# Substitutions in a minibinder against a bacterial transcriptional regulator

A methionine projects from a helix at the binding site of the target, a DNA-binding transcriptional regulator from Pseudomonadota, with short strands and a glycine-rich loop nearby. Substitutions in a 63-residue minibinder were tested against this site, and each candidate was compared with the current lead, the best design up to that point. All structures and outcomes were computed, not measured.

Target sequence: MRLTDFSDYSLRVLLYAAARDGQLITIEETSKVYGISRAHLMKVANQLTRAGFLRAVRGRSGGLTLAKTPAQIRLGDVLRTTEPDFALVECFRSDNRCLITPRCRLRGALKEALAAFAGTLDRYTLADLLLRPEDFGIQPAA

Starting binder sequence: MNEFLDFLNEKDKEKFLEALKERYGDEDIGFSDLSEGEFYDVFFFALSPDDIDEYFDLIEENQ

Here is the predicted structure of the unmutated complex.
Amino acid sequence: MRLTDFSDYSLRVLLYAAARDGQLITIEETSKVYGISRAHLMKVANQLTRAGFLRAVRGRSGGLTLAKTPAQIRLGDVLRTTEPDFALVECFRSDNRCLITPRCRLRGALKEALAAFAGTLDRYTLADLLLRPEDFGIQPAA
Amino acid sequence: MNEFLDFLNEKDKEKFLEALKERYGDEDIGFSDLSEGEFYDVFFFALSPDDIDEYFDLIEENQ
Repeated sequence: MRLTDFSDYSLRVLLYAAARDGQLITIEETSKVYGISRAHLMKVANQLTRAGFLRAVRGRSGGLTLAKTPAQIRLGDVLRTTEPDFALVECFRSDNRCLITPRCRLRGALKEALAAFAGTLDRYTLADLLLRPEDFGIQPAA
Repeated sequence: MNEFLDFLNEKDKEKFLEALKERYGDEDIGFSDLSEGEFYDVFFFALSPDDIDEYFDLIEENQ
């Protein structure tokens, strides 16, 4: 199983914002740090802001920062927001057209496995994974 | 040319230009003065989250 690019980028944005310790970050700055396209980062930032993980600050020198402390951000909650695979095999969808769904026990097994995966991640917060600016190649002022 | 710029309606272009001037403090700055990165940082703050999602949907529908 592989996390989507969207989920991966979401976790990276949150880790970067946390390492900046309340200093505002920008989409362009984050794109340069990770080598991720600006359009993808805008979509990620938009979703994380809607979900209450990021807060946008307008105006001169505006940017993004965490809307919650790192200790308040559980990895399981982030992935429930960002990971469509929790719901997106054809037989999980309300519009499911898979002809074998009535006879297939696979859906139940996959739901159980996904619940176990999410439950594991619920034991971790962003604070447990916190990095420093130096880990991103940012030099301290002093 | 930025793909979102091709889809902006006139009302949203006005919102974009207002946000651009606010961000840089320059009343004469326009679309042609921005790098690609600067565009996305202005675009993000110019529109609501719902409007941004709608533009992503429009781009997908026209692929």

## The glycine-rich loop and its surroundings

Per the model, F45E probably impaired recognition of the target. In binder helix 3, F45 had rested against the target's A56, V57, R58, G63 and L64 and formed a backbone hydrogen bond to R58. Glutamate hydrogen-bonded to the G63 backbone but lost A56, V57 and L64, suggesting that a charge suited this largely nonpolar patch poorly.

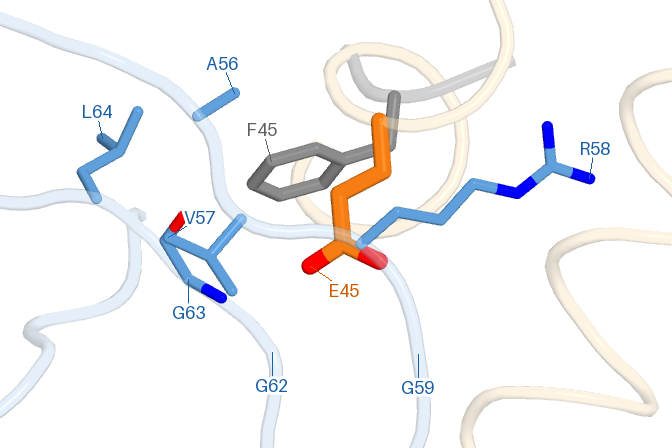
F45E beside target A56 to G59 and G62 to L64, with the old side chain gray, the new one orange and target residues blue. Only one of the repeated predictions is pictured each time, with dashes for its possible hydrogen bonds; only those that persist from model to model count as bonds in the text.

Y24R was predicted to strengthen binding, and this candidate became the current lead. The tyrosine, in helix 2, had no steady target contact, and the arginine only grazed target R60. Binder R23 also lost its hydrogen bond to the target's G62 backbone, so the contacts did not explain the gain.

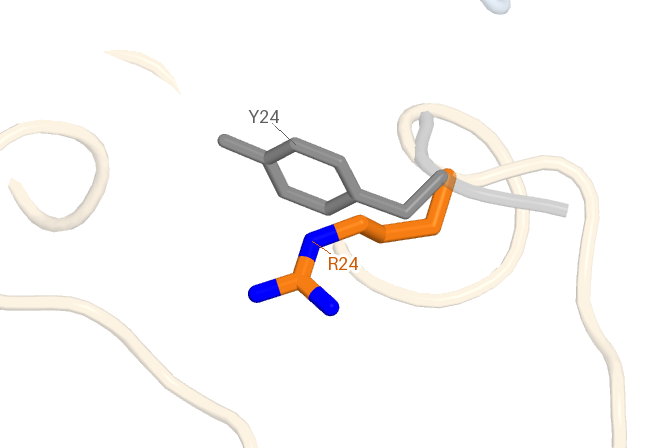
Y24R, with no target residue close enough to be drawn.

Against the current lead, E22R was computed to be worse. Binder E22 had formed a salt bridge with target R58, whereas arginine kept only the contact with G59. Replacing an attractive charge pair with like charges was the likely cost.

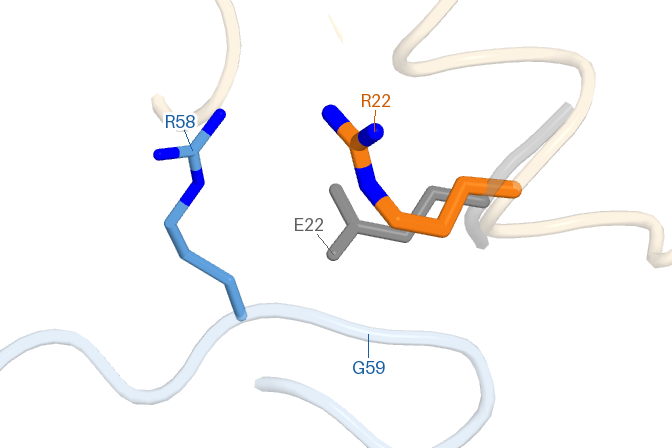
E22R with target R58 and G59.

R23E/E38D/D41N was a probable large impairment, and the model could not place the binder reliably. Binder D41 had lain against target T26 and I27 and hydrogen-bonded to the backbone of I27 and E28, while R23 and E38 made only glancing contacts. Loss of the D41 carboxylate was a plausible cause, but it was not tested alone.

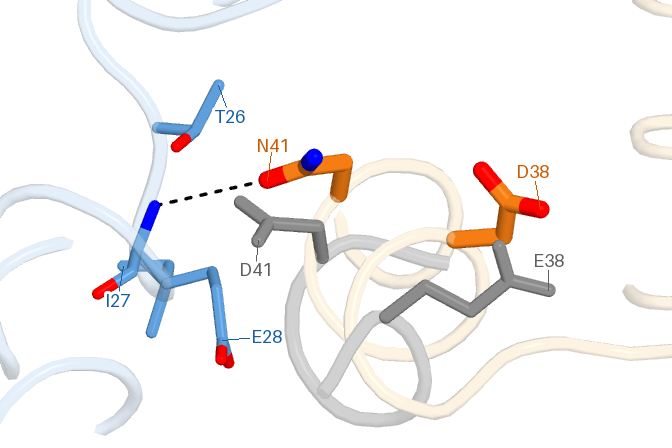
D41N and E38D with target T26, I27 and E28.

With G25E, predicted binding fell below that of the current lead. The glycine, in a binder loop, had only brushed target R60, and glutamate added a salt bridge to it. The new contact did not explain the decline; the loop may have needed glycine's backbone freedom.

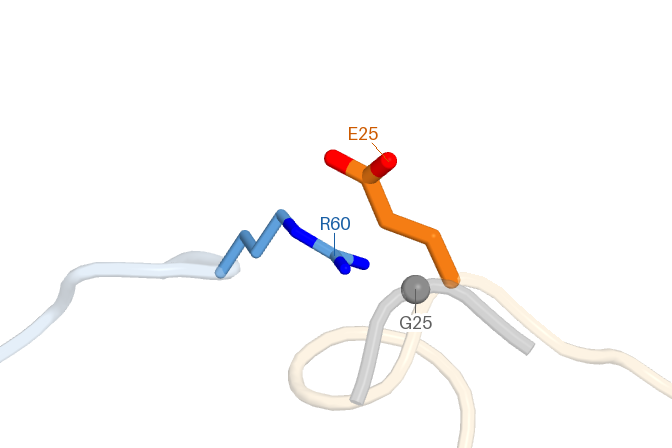
G25E with target R60.

## Helices 3 and 4 on the target's helix and strands

The modelled consequence of F56V was weakened binding. In binder helix 4, F56 had covered target A39, M42 and K43, and the smaller valine no longer reached A39. Binder I52 gained contact with M42 and binder D57 a salt bridge to K43, but these apparently did not make up for the ring.

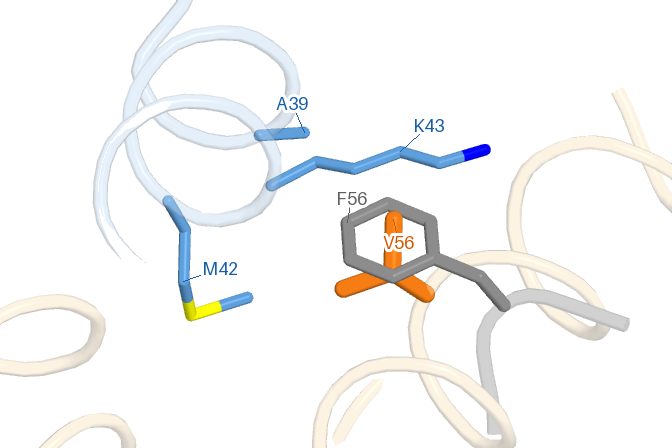
F56V with target A39, M42 and K43.

According to the model, F45M probably enhanced recognition, and it was carried forward. Methionine stayed against target A56, R58 and G63 but gave up the V57 contact and the backbone hydrogen bond to R58. Taken with F45E, this suggested a preference for a nonpolar side chain, with a flexible one perhaps fitting better than a ring.

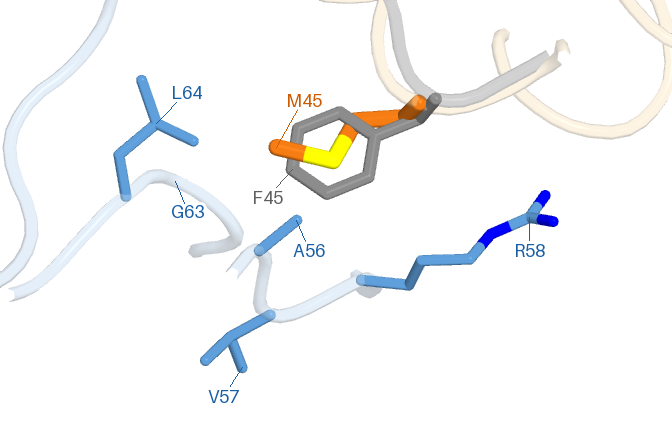
F45M with target A56, V57, R58, G63 and L64.

P49H left predicted binding essentially unchanged and was not adopted at this point. At the start of helix 4, histidine kept proline's backbone hydrogen bonds to target N46 and R50 and its contact with R50. It added a hydrogen bond to N46 and packing against N46 and T49, without evident benefit.

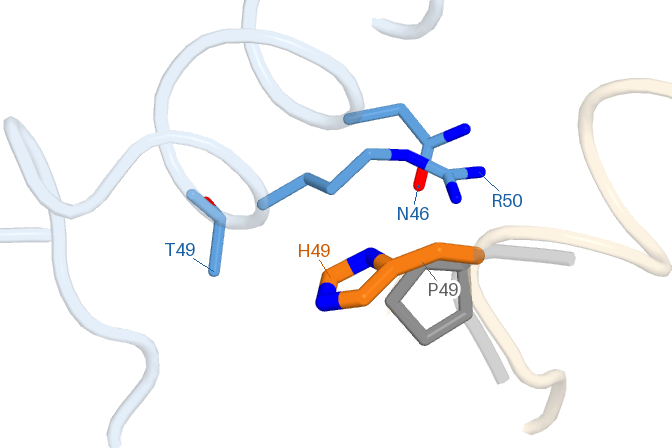
P49H with target N46, T49 and R50.

## Helices 2 and 3 near target T26 and R58

E22M/Y40T/D41V was computed to be far worse than the current lead, with no reliable bound arrangement. It removed the groups behind E22's salt bridge to target R58 and D41's hydrogen bonds to the target backbone. It also removed the Y40 ring, which had spanned target I27, R38, A39 and M42. Any of these losses could have contributed.

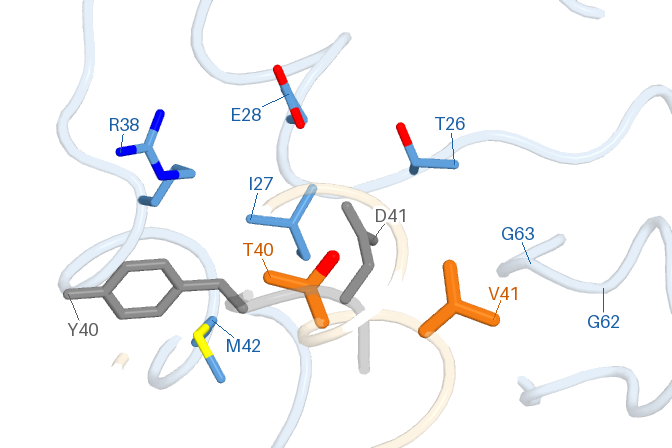
D41V and Y40T with target T26, I27, E28, R38, M42, G62 and G63.

In the model, R23Y was a probable impairment. Like arginine, tyrosine only skimmed target T26, G59, R60 and G62. Nearby, binder M45 exchanged target A56 for G62 and binder F44 picked up A56, but these shifts offered no clear explanation.

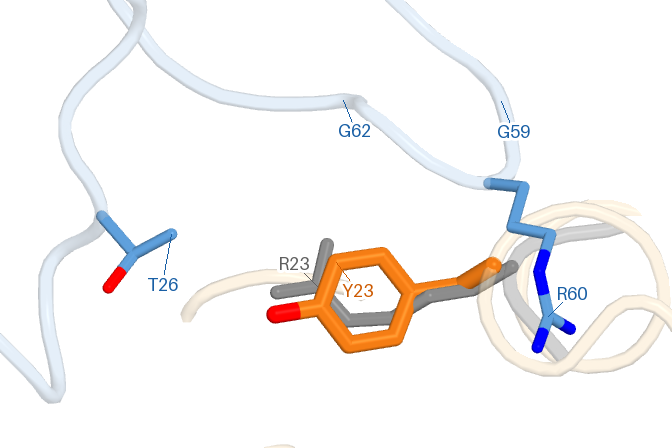
R23Y with target T26, G59, R60 and G62.

## Around target M42 and N46

With I52Q, predicted binding dropped sharply relative to the current lead. Isoleucine had sat against target N46, and glutamine hydrogen-bonded to it instead. Despite some new contacts elsewhere, binder F4 and F44 lost target M42, and binder D53 lost its hydrogen bond to N46. The substitution appeared to unsettle the surrounding packing.

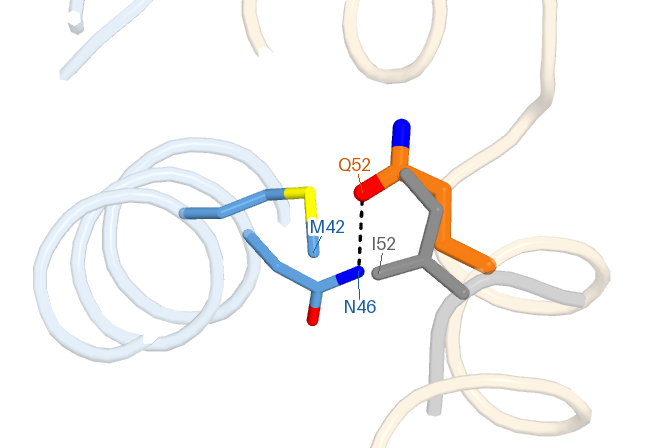
I52Q with target M42 and N46.

The predicted consequence of E18K/P49H/D51E was strengthened binding, and this candidate became the current lead. Binder positions 18 and 51 had no steady target contact before or after, while H49 again engaged target N46, T49 and R50. Binder F44 gained T49 and M45 formed a backbone hydrogen bond to R58, although E22 lost its salt bridge. Because P49H alone had been neutral, the gain presumably required one or both of the other substitutions, acting indirectly.

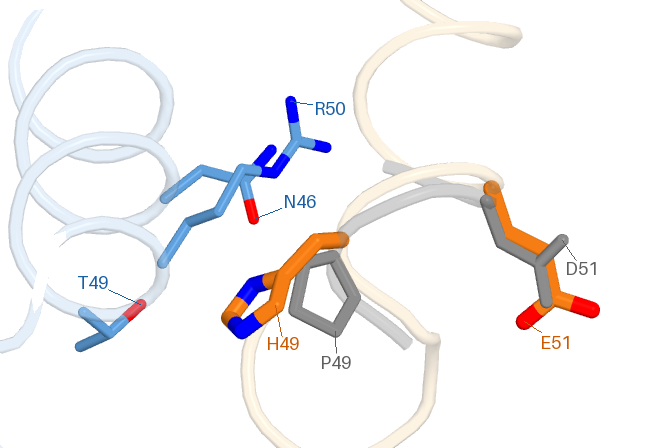
P49H and D51E with target N46, T49 and R50.

Per the model, I52M probably impaired recognition severely. Methionine still touched target N46, but binder F56 shifted from A39 toward N46, and binder E60 gained a salt bridge to K43. Nonpolar character alone was apparently insufficient, which pointed to isoleucine's shape.

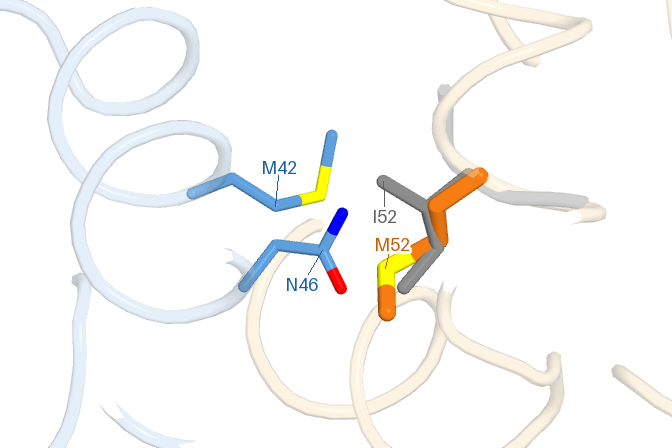
I52M with target M42 and N46.

F43A was predicted to weaken binding greatly. The ring had lain against target M42, which alanine scarcely reached, and new contacts from binder Y40 to I27 and I52 to M42 did not compensate. Aromatic rings pack well against methionine, and this one may also have supported the binder's own core.

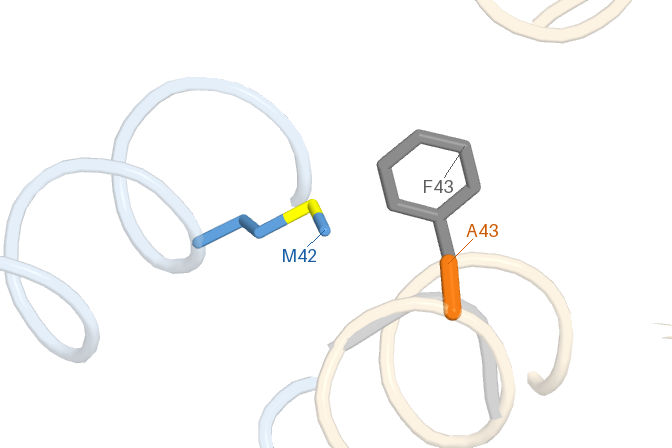
F43A with target M42.

## The rim and centre of the interface

F7Y was computed to be about equivalent to the current lead and was not retained. Neither residue at this helix 1 position made steady target contact, consistent with the added hydroxyl having little effect.

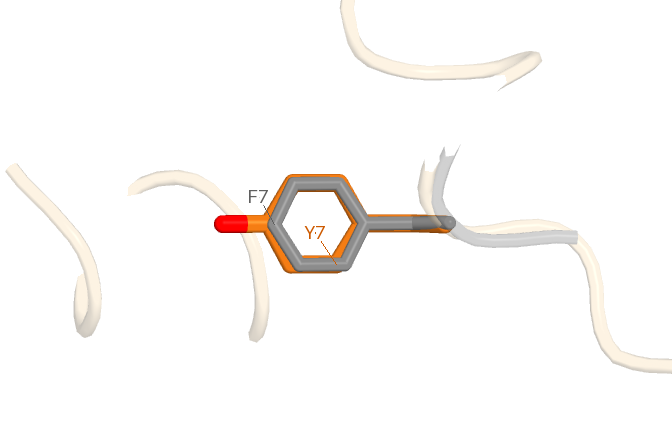
F7Y, with no target residue near enough to be shown.

R23A/D41E/F44Y was a probable large impairment, for which the model found no dependable complex. In the current lead, R23 hydrogen-bonded to the target's G62 backbone and D41 to that of I27 and E28. F44 nestled among target I27, M42, A45, N46, T49 and L64. A longer acid or an added hydroxyl might have fitted poorly, but the effects could not be separated.

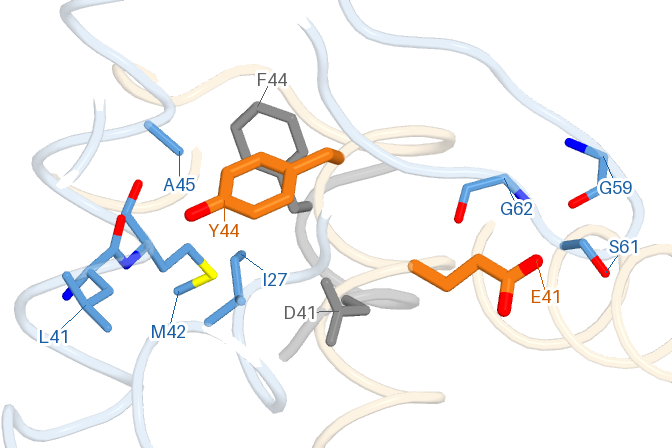
F44Y and D41E laid onto the earlier design's pose, with target I27, L41, M42, A45, G59, S61 and G62.

With I52F, predicted binding fell far below that of the current lead. The ring reached target M42 and K43 as well as N46, but binder F44 lost M42 and H49 lost its backbone hydrogen bond to N46. As with glutamine and methionine, neighbouring contacts shifted, suggesting that the space suited a compact, branched residue.

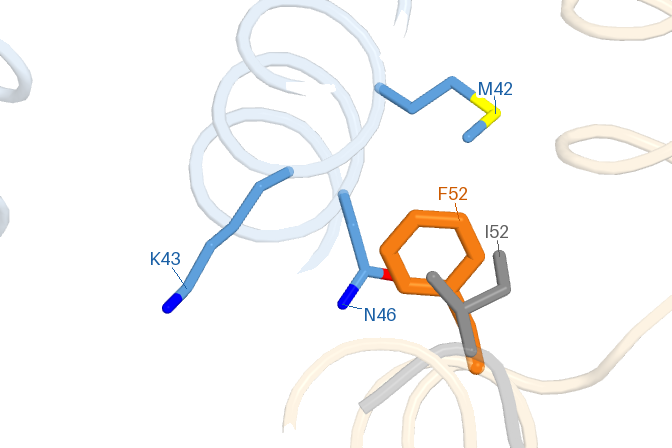
I52F with target M42, K43 and N46.

The modelled consequence of F44D was greatly weakened binding. Aspartate kept none of the ring's contacts, from target I27 to L64, and the binder adopted a different pose. A short, charged side chain could probably neither fill this mostly hydrophobic pocket nor tolerate burial in it.

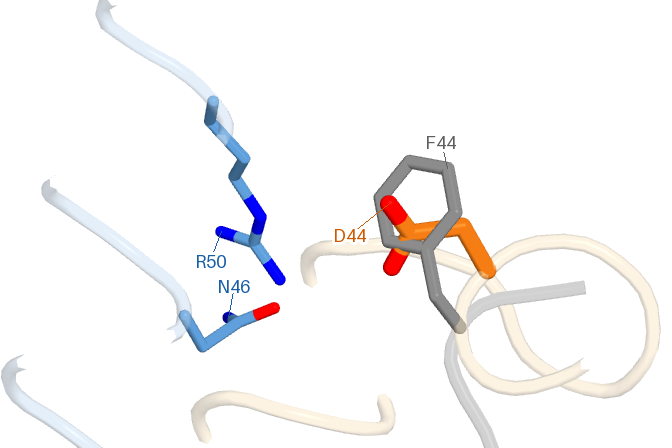
F44D, with the old binder laid onto the new pose and target N46 and R50 drawn.

According to the model, E36D probably left recognition intact, and the current lead was kept. The shorter acid lost a marginal contact with target R38, while binder Y40 gained I27. The contact with R38 had apparently contributed little.

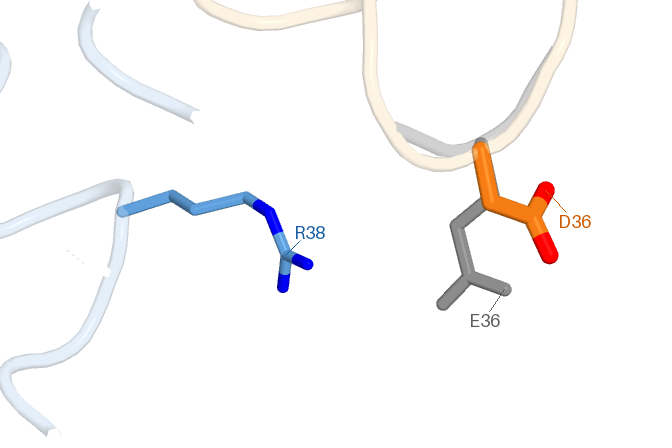
E36D with target R38.

## The interface as a whole

The best design combined Y24R, F45M and E18K/P49H/D51E. It was predicted to bind far better than the starting design, with a confidently modelled interface.

Final binder sequence: MNEFLDFLNEKDKEKFLKALKERRGDEDIGFSDLSEGEFYDVFFMALSHDEIDEYFDLIEENQ

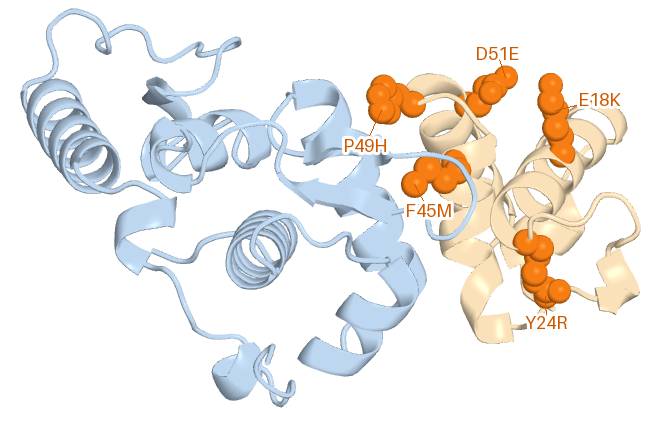
The final complex, with the target pale blue, the binder pale orange and side chains that differ from the start as orange spheres.

The predictions favored a nonpolar centre around target M42. This comprised phenylalanine at binder position 44 in the pocket lined by I27, A45 and L64, phenylalanines at 43 and 56 against M42, and isoleucine at 52 beside N46. At position 45, facing target A56 and G63, methionine was preferred to phenylalanine.

Polar contacts bordered this centre. Binder D41 bonded to the target backbone at I27 and E28, D50 and D53 paired with target R50, and D53 and H49 bonded to N46. Every candidate that altered D41 fared far worse, though each carried other substitutions, and D50 and D53 were never varied. Near the target loop, the predictions favored keeping binder E22, R23 and G25, with arginine at 24.

The predictions argued against acids at positions 44 and 45, small side chains at 43 and 56, arginine at 22 near target R58, and any tested replacement of I52. Conservative changes at positions 7 and 36 were tolerated, and an added salt bridge or hydrogen bond did not by itself improve predicted binding.